Target, Prefoldin subunit 6 from Fungi (possibly one domain of it): MSAPSVDLQAASAEYQKLQLELANTIEGRQRLEAQLSENEAVKKEFEQLTQENTVYKLLGPVLVKQDQADAKANVNKRLEFIQSEIKRLEGQLKELQSKQEKKKQEVGF
Starting nanobody, numbered sequentially from its first residue: QVQLVESGGGLVQVGGSLRLSCVVSGSISGSYHMGWYRQAPGKRREMVADIKSDGTTEYAGSVKGRFTISRDNAKKTSYLQMNNVKPEDTGVYYCRLVQYTDYWGQGTQVTVSS

Predicted complex (target, then binder):
């Protein structure tokens, strides 16, 4: 019944570490979601410009015409990567939340 | 700064084989996908093969069954094994690394001759 104070201190320290890991993972997911939204907006711009037939890429101070199909393909591959990373972080969040709940019950928070 | 360096291009006879390599230099953290693209004179650059960080691959229909993409994460290197090459495979081959932005190599020439 009177659990060793060392065990409680260790469990409390681990609970605090899990909270930090969870916060960091949430922040990472938020950054990825922002990057996803930015790249989705770029994709929508390219879809609208397809009917106008001209896309430019900035190379230093000079704009260079760019193939619209290449621009869309480049953005699609970045979206695919960002989406795969979000899925990975969502799995991490689920695991950390489960660990946090179990540890919370151990220390009585 | 991340740089991609392709090697292994050159002259190859129809039906022959060639292996391209792409080494990632510089510091890169986290996962990334890698791929190979090619551009023939007067044509658009097209995807040839892609490989994700988990090893999942994708191929253009024109090379499926003949080309194999692979990667060695410890060496930060991607490989494109080109078998049974055809004249249509002639072009400049570019390595691509995909993260939150794109990185491209300078390209290596592959010329298929009869």
């Amino acid at each position: 019944m009177s659990a060793p104070s060392v065990d409680l201190q260790a469990a409390s320290a681990e609970y605090q570490k899990l909270q930090l890991e969870l916060a960091n993972t949430i922040e990472g997911r938020q950054r990825l979601e922002a990057q996803l939204s930015e790249n989705e907006a770029v994709k929508k711009e390219f879809e609208q410009l397809t009917q106008e037939n001209t896309v430019y890429k900035l190379l230093g101070p000079v704009l260079v015409k760019q193939d619209q199909a290449d621009a869309k393909a480049n953005v699609n591959k970045r979206l695919e990567f960002i989406q795969s990373e979000i899925k990975r972080l969502e799995g991490q969040l689920k695991e950390l939340q489960s660990k946090q709940e179990k540890k919370k019950q151990e220390v009585g928070f | 700064q991340v740089q991609l360096v392709e090697s292994g291009g050159g002259l190859v006879q129809v039906g022959g084989s060639l292996r391209l390599s792409c080494v990632v230099s510089g510091s890169i953290s986290g996962s990334y996908h890698m791929g190979w693209y090619r551009q023939a004179p007067g044509k658009r650059r097209e995807m040839v093969a892609d490989i994700k960080s988990d090893g999942t691959t994708e191929y253009a229909g024109s090379v499926k069954g003949r080309f194999t993409i692979s990667r060695d994460n410890a060496k930060k290197t991607s490989y494109l094994q080109m078998n049974n090459v055809k004249p249509e495979d002639t072009g400049v081959y570019y390595c691509r690394l995909v993260q939150y932005t794109d990185y491209w190599g300078q390209g290596t020439q592959v010329t298929v001759s009869s």

Everything that follows is computed, not measured: a model's judgment of each interface, rather than a laboratory assay, decides whether a mutation counts as helpful or harmful.

## Mutant 1: position 58

The first baseline is the starting nanobody. Its E58, in CDR2, forms a salt bridge with K77 of the target, while also sitting close to the target's E80, which carries the same negative charge. The mutation is E to W at position 58. What does a large aromatic side chain do here?

Prediction: The mutation is expected to hurt, and the baseline stays as it is. The model finds no pose it trusts for this mutant, so no new contacts can be read for W58. A likely reason is size: W is much bulkier than E and may not fit the space that E58 occupies beside K77.

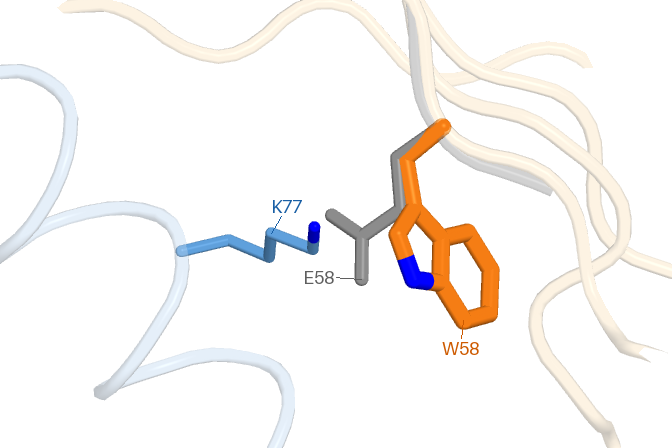
E to W at position 58, with the old side chain in gray, the new one in orange and the target's K77 in blue, the mutant laid onto the earlier design's pose. In every panel, a dashed line is a polar contact in that particular model; the discussion ignores those that don't recur across predictions.

## Mutant 2: positions 31 and 102

Two mutations arrive together: S to D at position 31 in CDR1, and D to Y at position 102 in CDR3. In the baseline, S31 rests against the target's F81, and D102 lies against R78 and forms a salt bridge with it. One site gains a negative charge and the other loses one. How does the pair fare?

Prediction: Together, the mutations are predicted to destabilize the complex by a large margin, so neither is kept. The modelled placement is too uncertain to show what D31 or Y102 would touch. The loss of the negative charge facing R78 probably contributes, but the pair doesn't show how the harm divides between the two sites.

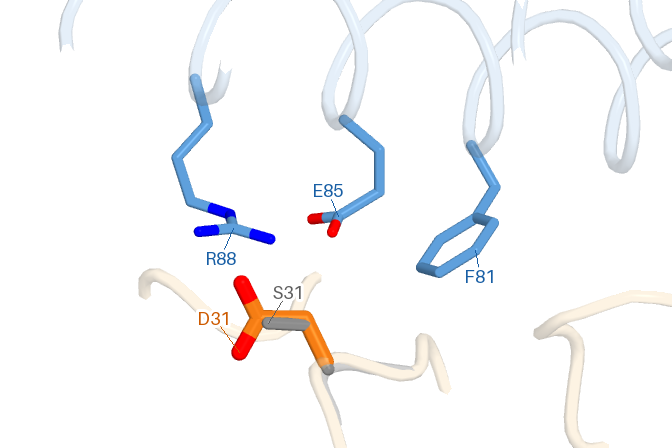
S to D at position 31, with target residues F81, E85 and R88 drawn, the mutant laid onto the earlier design's pose.

## Mutant 3: positions 50 and 58

D50 and E58, both in CDR2, each form a salt bridge with the target's K77, and both lie near the like-charged E80. This mutant changes D to N at position 50 and E to L at position 58, which removes both negative charges at once. Is K77 better off with neutral neighbours?

Prediction: This double mutation is expected to reduce affinity greatly, and the baseline is unchanged. Again the model commits to no reliable pose, leaving no contacts to compare. The simplest inference is that K77 loses both of its acidic partners together, although the share of each mutation remains unknown.

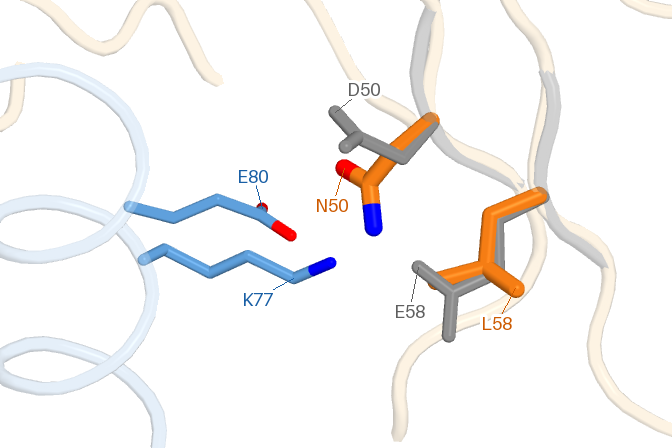
D to N at position 50 and E to L at position 58, with target residues K77 and E80 drawn, the mutant laid onto the earlier design's pose.

## Mutant 4: position 31

Position 31 comes up again, this time alone. The baseline S31 is a small polar residue in CDR1 that packs against the aromatic ring of the target's F81. The mutation is S to W. Could a second aromatic ring make more of F81?

Prediction: W at position 31 is predicted to destabilize the complex, and S31 remains in the baseline. The mutant has no dependable pose from which to read contacts. W offers far more surface than S, but it is probably too large for a place that holds a small side chain.

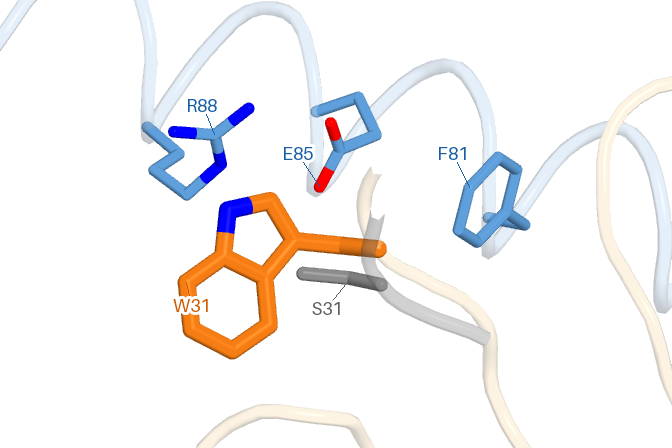
S to W at position 31, with target residues F81, E85 and R88 drawn.

## Mutant 5: positions 32 and 98

Here Y becomes L at position 32 in CDR1, and V becomes I at position 98 in CDR3. Y32 makes only slight contact with the target's F81, whereas V98 packs against K77 and R78. Both replacements are nonpolar. Does the interface tolerate them?

Prediction: The pair is expected to hurt, and both original residues stay. No confident arrangement emerges for L32 or I98. V to I is a small change in size, while Y to L removes both an aromatic ring and a hydroxyl group, so the second may matter more; this mutant alone cannot settle it.

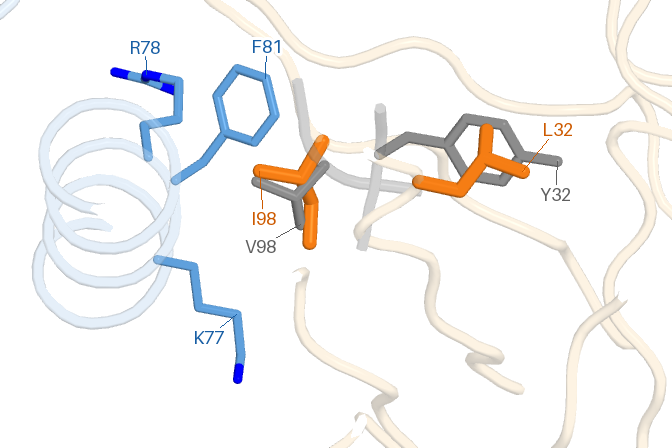
Y to L at position 32 and V to I at position 98, with target residues K77, R78 and F81 drawn.

## Mutant 6: positions 52 and 101

K52, in CDR2, lies against the target's E80, and T101, in CDR3, lightly touches R78. The mutations are K to L at position 52 and T to I at position 101. Both swap a polar side chain for a greasy one. What follows?

Prediction: Affinity is expected to be reduced, and by a lot, so the baseline carries on without either mutation. The model gives no pose firm enough to show new contacts. One plausible reason is that L52 has no positive charge to set against E80, but the effect of I101 is mixed in with it.

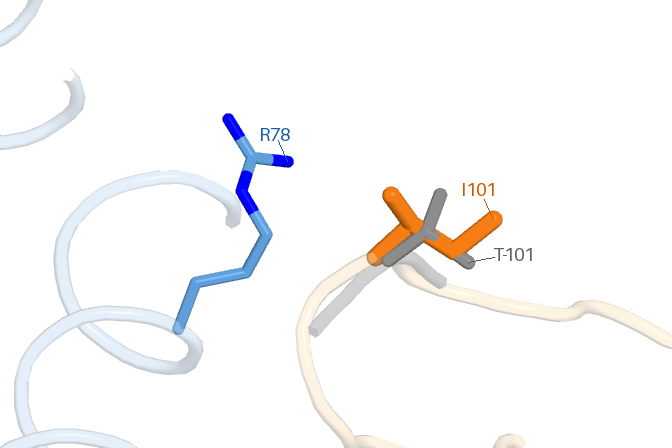
T to I at position 101, with the target's R78 drawn.

## Mutant 7: position 31

S31 still packs against the target's F81 in the baseline. The mutation is S to T, which keeps the hydroxyl group and adds one methyl group. Is so modest a change felt?

Prediction: The mutation is expected to make little difference, and the baseline keeps S31. In the model, T31 hydrogen-bonds to the target's E85 in place of packing against F81, and elsewhere the framework residue R44 gains a salt bridge with the target's D70. The likely reading is that a small polar residue suits this spot, with the new hydrogen bond roughly offsetting the lost packing.

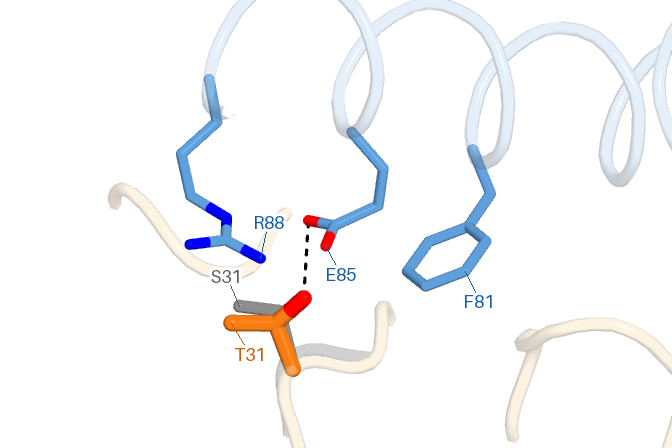
S to T at position 31, with target residues F81, E85 and R88 drawn.

## Mutant 8: position 32

Y32 in CDR1 has only a light touch on the target's F81. The mutation is Y to A, which cuts the side chain back to a single methyl group. With so little contact to lose, does it matter?

Prediction: It does, since A at position 32 is predicted to destabilize the complex, and Y32 stays in the baseline. The mutant's pose is too doubtful for its contacts to be listed. Y32's slight contact with F81 doesn't fully explain the result; the large aromatic side chain may also help to hold CDR1 in shape.

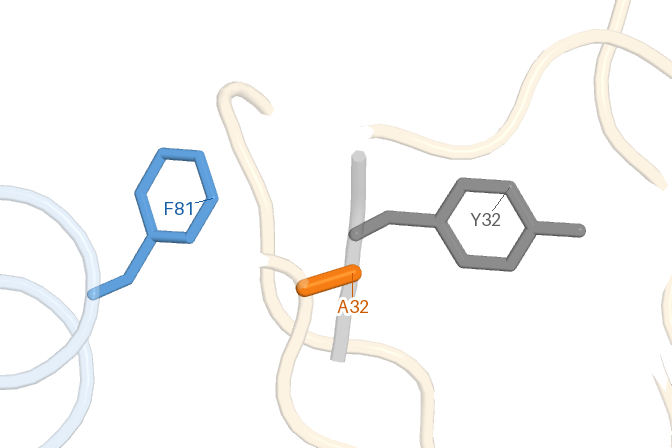
Y to A at position 32, with the target's F81 drawn.

## Mutant 9: positions 101 and 102

Two neighbours in CDR3 change together: T to I at position 101 and D to R at position 102. T101 brushes the target's R78, and D102 both packs against R78 and forms a salt bridge with it. The second mutation turns a negative charge into a positive one. How does R78 respond?

Prediction: A large loss is predicted, with the pair expected to hurt badly, and the baseline stands. No trusted pose is available for either new residue. Like charges repel, so R102 facing R78 is a probable cause, though I101 comes with it and its own effect isn't separated.

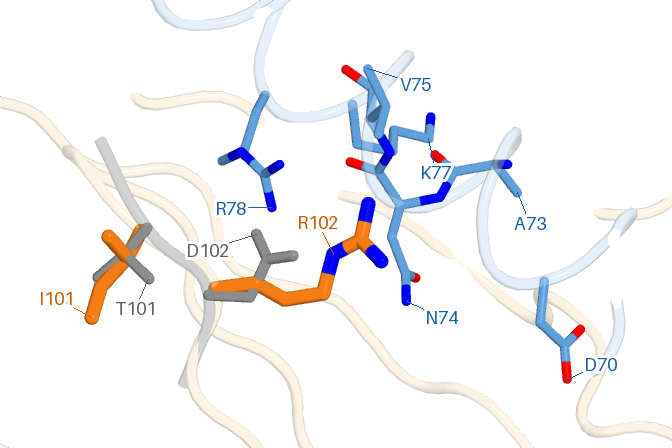
T to I at position 101 and D to R at position 102, with target residues D70, A73, N74, V75, K77 and R78 drawn, the mutant laid onto the earlier design's pose.

## Mutant 10: positions 50 and 96

D50 in CDR2 holds its salt bridge with the target's K77, near E80. R96 in CDR3 packs against N74 and K77, and its side chain hydrogen-bonds to the backbone of N74. The mutations are D to T at position 50 and R to L at position 96. Can the interface do without both charges?

Prediction: The double mutant is predicted to destabilize the complex strongly, and both D50 and R96 are retained. The model cannot place T50 and L96 with confidence. T50 cannot form the salt bridge with K77, and L96 cannot hydrogen-bond through its side chain; either loss, or both, could lie behind the result.

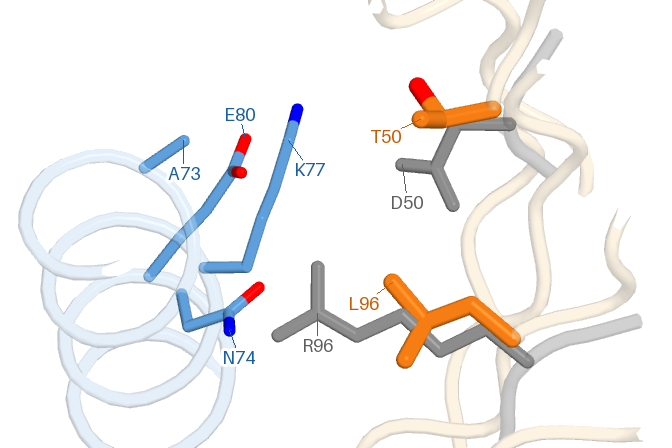
D to T at position 50 and R to L at position 96, with target residues A73, N74, K77 and E80 drawn.

## Mutant 11: position 52

K52 returns by itself. This CDR2 residue packs against the target's E80, and the mutation is K to S, to a short, uncharged side chain. Is the long, positive one needed?

Prediction: S at position 52 is expected to reduce affinity, so K52 stays. As the model reaches no convincing pose, contacts for S52 are missing. The inference is that a positive charge is useful near E80, and S has neither the charge nor the length of K.

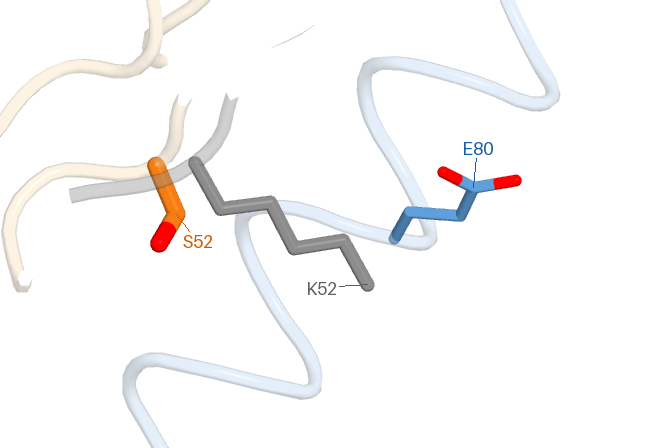
K to S at position 52, with the target's E80 drawn.

## Mutant 12: positions 58 and 100

This mutant pairs E to P at position 58 with Y to F at position 100. E58 forms its salt bridge with the target's K77, near E80. Y100, in CDR3, packs against L32, Q35 and F81 of the target. One mutation removes a charge, and the other removes only a hydroxyl group. Where does the balance fall?

Prediction: Overall, the pair is expected to leave affinity about the same, and it isn't adopted. P58 makes no lasting contact with the target, while F100 keeps all the packing of Y100 and adds I82. R96 loses its hydrogen bond to the backbone of N74, and D102 packs against N74 instead of R78. F100 probably holds its place because it keeps the aromatic ring, though the two mutations may also offset each other.

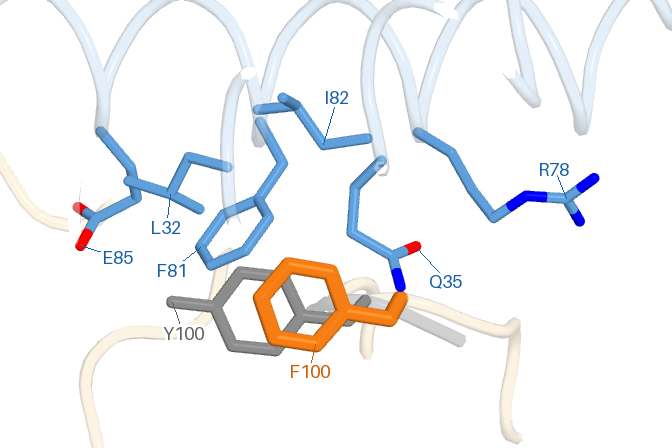
Y to F at position 100, with target residues L32, Q35, R78, F81, I82 and E85 drawn.

## Mutant 13: positions 33 and 100

H33, in CDR1, packs against the target's F81, as does Y100, which also reaches L32 and Q35. The mutations are H to Q at position 33 and Y to M at position 100. Both rings give way to flexible chains. Does the interface hold?

Prediction: Little net change is expected, and the baseline stays put. Q33 only grazes K77 and E80. M100 packs against Q35, R78, F81 and I82, and its backbone hydrogen-bonds to R78. S31 gains hydrogen bonds to E85 and R88, but E58 loses its salt bridge with K77, R96 loses its hydrogen bond to the backbone of N74, and V98 no longer packs against R78. M is long and nonpolar, which may be why it still covers F81; gains and losses seem to cancel.

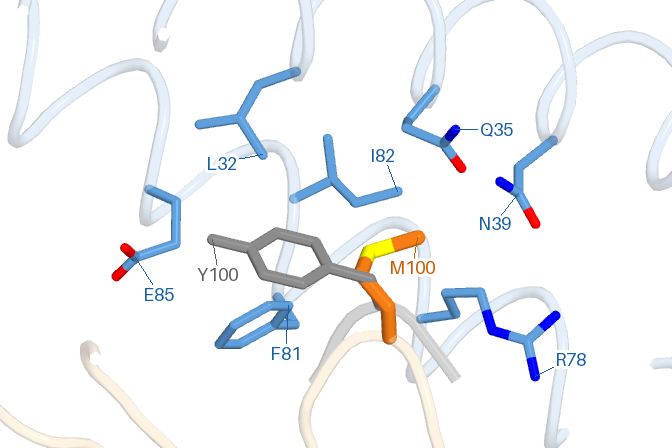
Y to M at position 100, with target residues L32, Q35, N39, R78, F81, I82 and E85 drawn.

## Mutant 14: position 31

The baseline S31 packs against the target's F81. Now the mutation is S to N, which is polar and uncharged, and somewhat larger. What does an amide group bring to this spot?

Prediction: N at position 31 is expected to enhance affinity, and the mutation is carried into the baseline. N31 still packs against F81, now also packs against E85, and hydrogen-bonds to E85. The likely benefit is that N keeps the old contact while its polar group answers E85 without adding another negative charge.

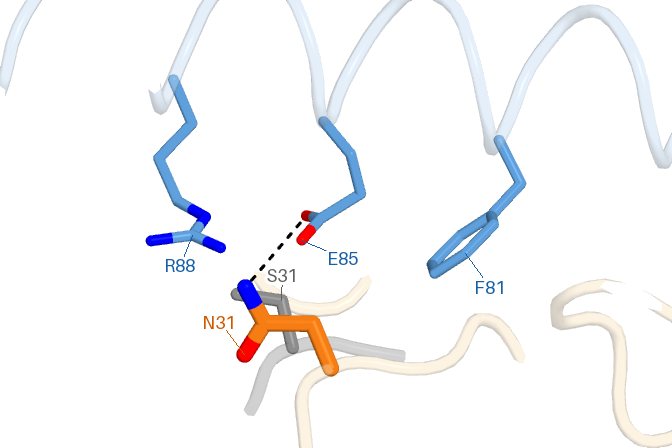
S to N at position 31, with target residues F81, E85 and R88 drawn.

## Mutant 15: position 99

With N31 in place, attention moves to Q99 in CDR3, which packs against the target's F81. The mutation is Q to V, which is shorter and nonpolar. Does F81 prefer a greasy neighbour?

Prediction: The mutation is expected to hurt, so Q99 remains. V99 does still pack against F81, but N31 loses its packing there, and Y100 loses its packing against both L32 and F81. The shorter V probably fills the space less well than Q, and the neighbouring contacts suffer too.

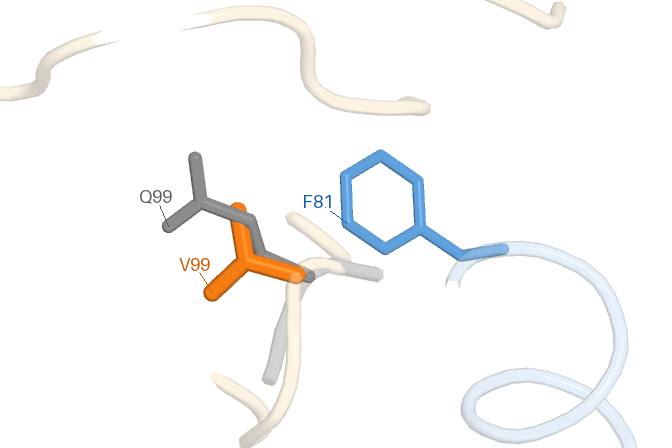
Q to V at position 99, with the target's F81 drawn.

## Mutant 16: position 102

D102, in CDR3, packs against the target's N74 and R78 and forms a salt bridge with R78. The mutation is D to E, which keeps the negative charge on a side chain one carbon longer. Does the extra length help or get in the way?

Prediction: This mutation is predicted to stabilize the complex, and E102 joins N31 in the baseline. E102 forms salt bridges with both K57 and R78, and it hydrogen-bonds to N74 and packs against it. R44 gains a salt bridge with D67, while R96 gives up its hydrogen bonds to N74 and its packing there. The likely reason is reach: the same charge on a longer side chain can meet two positive residues.

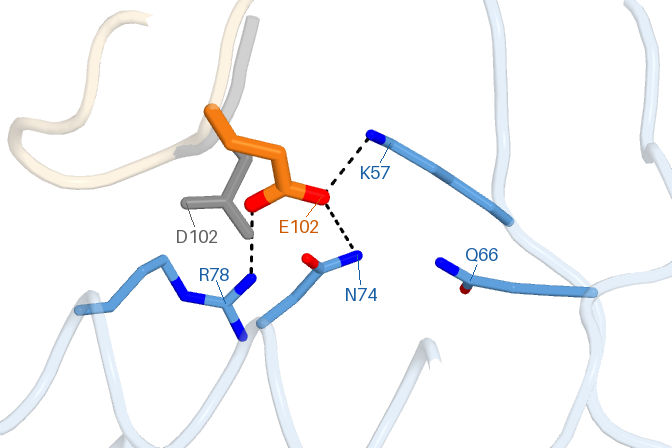
D to E at position 102, with target residues K57, Q66, N74 and R78 drawn.

## Mutant 17: positions 50 and 96

In the current baseline, D50 keeps its salt bridge with the target's K77, but R96 now has only a faint contact with K77. The mutations are D to P at position 50 and R to A at position 96. What is the cost of trimming both?

Prediction: Affinity is expected to be reduced, with a large effect, and both original residues stay. The model offers no secure pose for P50 or A96. With R96 touching so little, the loss of D50's charge opposite K77 seems the likelier cause, but the mutant doesn't isolate it.

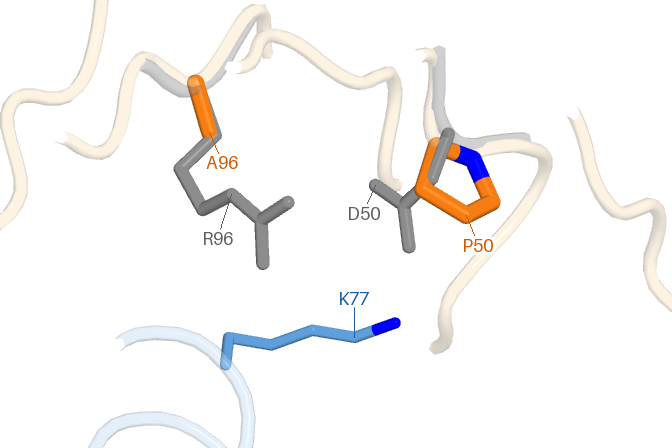
D to P at position 50 and R to A at position 96, with the target's K77 drawn, the mutant laid onto the earlier design's pose.

## Mutant 18: positions 50 and 100

D50 forms its salt bridge with the target's K77, and Y100 packs against L32, Q35, F81 and I82. This mutant changes D to L at position 50 and Y to T at position 100. Can the nanobody stay where it is?

Prediction: The pair is predicted to destabilize the complex, and the baseline is kept. The nanobody sits in a different pose, where L50 lightly touches the target's E27 and R31, and T100 packs against the target's L22 and Q100. T is small and has no ring, so it probably cannot replace Y100 around F81, though the loss of D50 may share the blame.

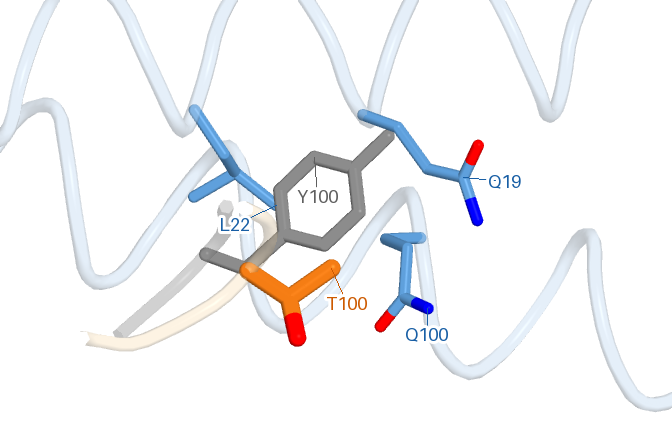
Y to T at position 100, with target residues Q19, L22 and Q100 drawn, the old binder laid onto the new pose.

## Mutant 19: positions 33 and 53

H33 in CDR1 packs against the target's F81, and S53 in CDR2 makes slight contact with E85. The mutations are H to W at position 33 and S to N at position 53. One adds a large aromatic surface, the other a modest polar group. What do they do together?

Prediction: Together they are expected to help, and both enter the baseline. W33 packs against K77, E80, F81 and S84, while N53 lightly touches F81 and E85. E58 loses its salt bridge with K77 along with its closeness to E80, and E102 loses its hydrogen bond to N74. The broad surface of W33 is the likelier source of the gain, but N53 was never tried alone.

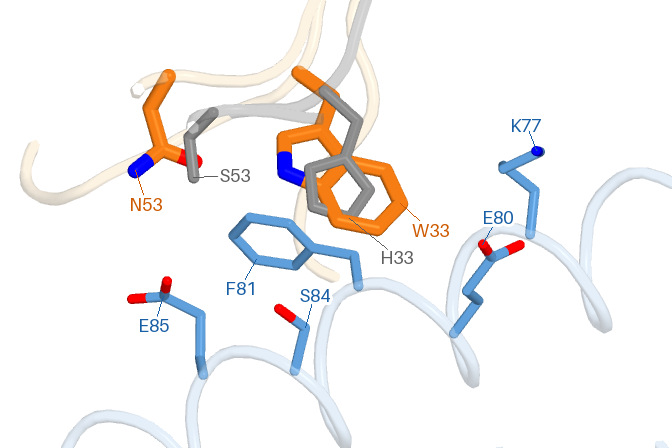
H to W at position 33 and S to N at position 53, with target residues K77, E80, F81, S84 and E85 drawn.

## What this target wants

The overall best design is the last baseline, which carries N31, W33, N53 and E102. It is predicted to be far better than the starting nanobody, with moderate confidence in its interface.

Final nanobody: QVQLVESGGGLVQVGGSLRLSCVVSGSISGNYWMGWYRQAPGKRREMVADIKNDGTTEYAGSVKGRFTISRDNAKKTSYLQMNNVKPEDTGVYYCRLVQYTEYWGQGTQVTVSS

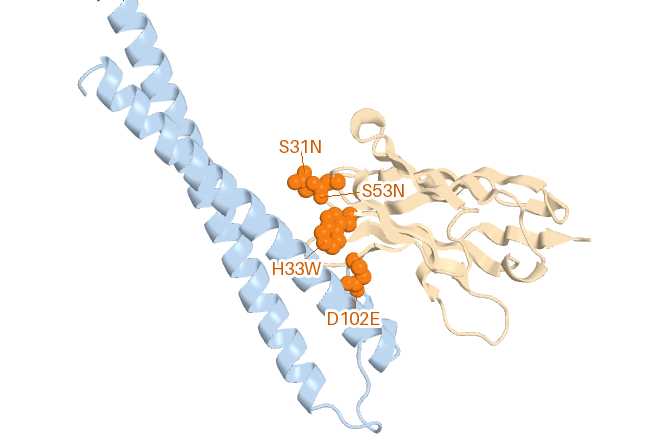
The whole final complex, with the target in pale blue, the binder in pale orange and the side chains that differ from the start shown as orange spheres.

The predictions favor a binder built around the target's F81. Position 100 wants a large side chain that can pack there: Y serves well, F and M hold level in paired mutants, and T does poorly in another pair. Position 33 appears to favor the broad ring of W, although that gain is shared with N53. Q99 also belongs beside F81, and V is a poor substitute.

Position 31 wants a small polar side chain that can meet E85. N is best, S and T are about equal, and W is too much; D does badly, but only in a pair. Y32 is worth keeping even though its contact is slight.

Position 102 needs a negative charge facing R78, and E is better than D because it also reaches K57. Y and R both fail there, each alongside another mutation. On the other side of the charge balance, K52 is best left positive near E80. R44 pairs with D67 and D70 in the final design, but no mutation tests it.

D50 is safer kept, since every mutant that replaces it does worse, though always with a second mutation. E58 is less clear: W hurts, yet P in a pair changes little, and the final design does without its salt bridge. R96 can lose its hydrogen bonds to N74 without evident harm, but replacing it has only been tried together with D50.

What to avoid, then, is a positive charge facing R78, a bulky ring at position 31, and a small side chain at position 100.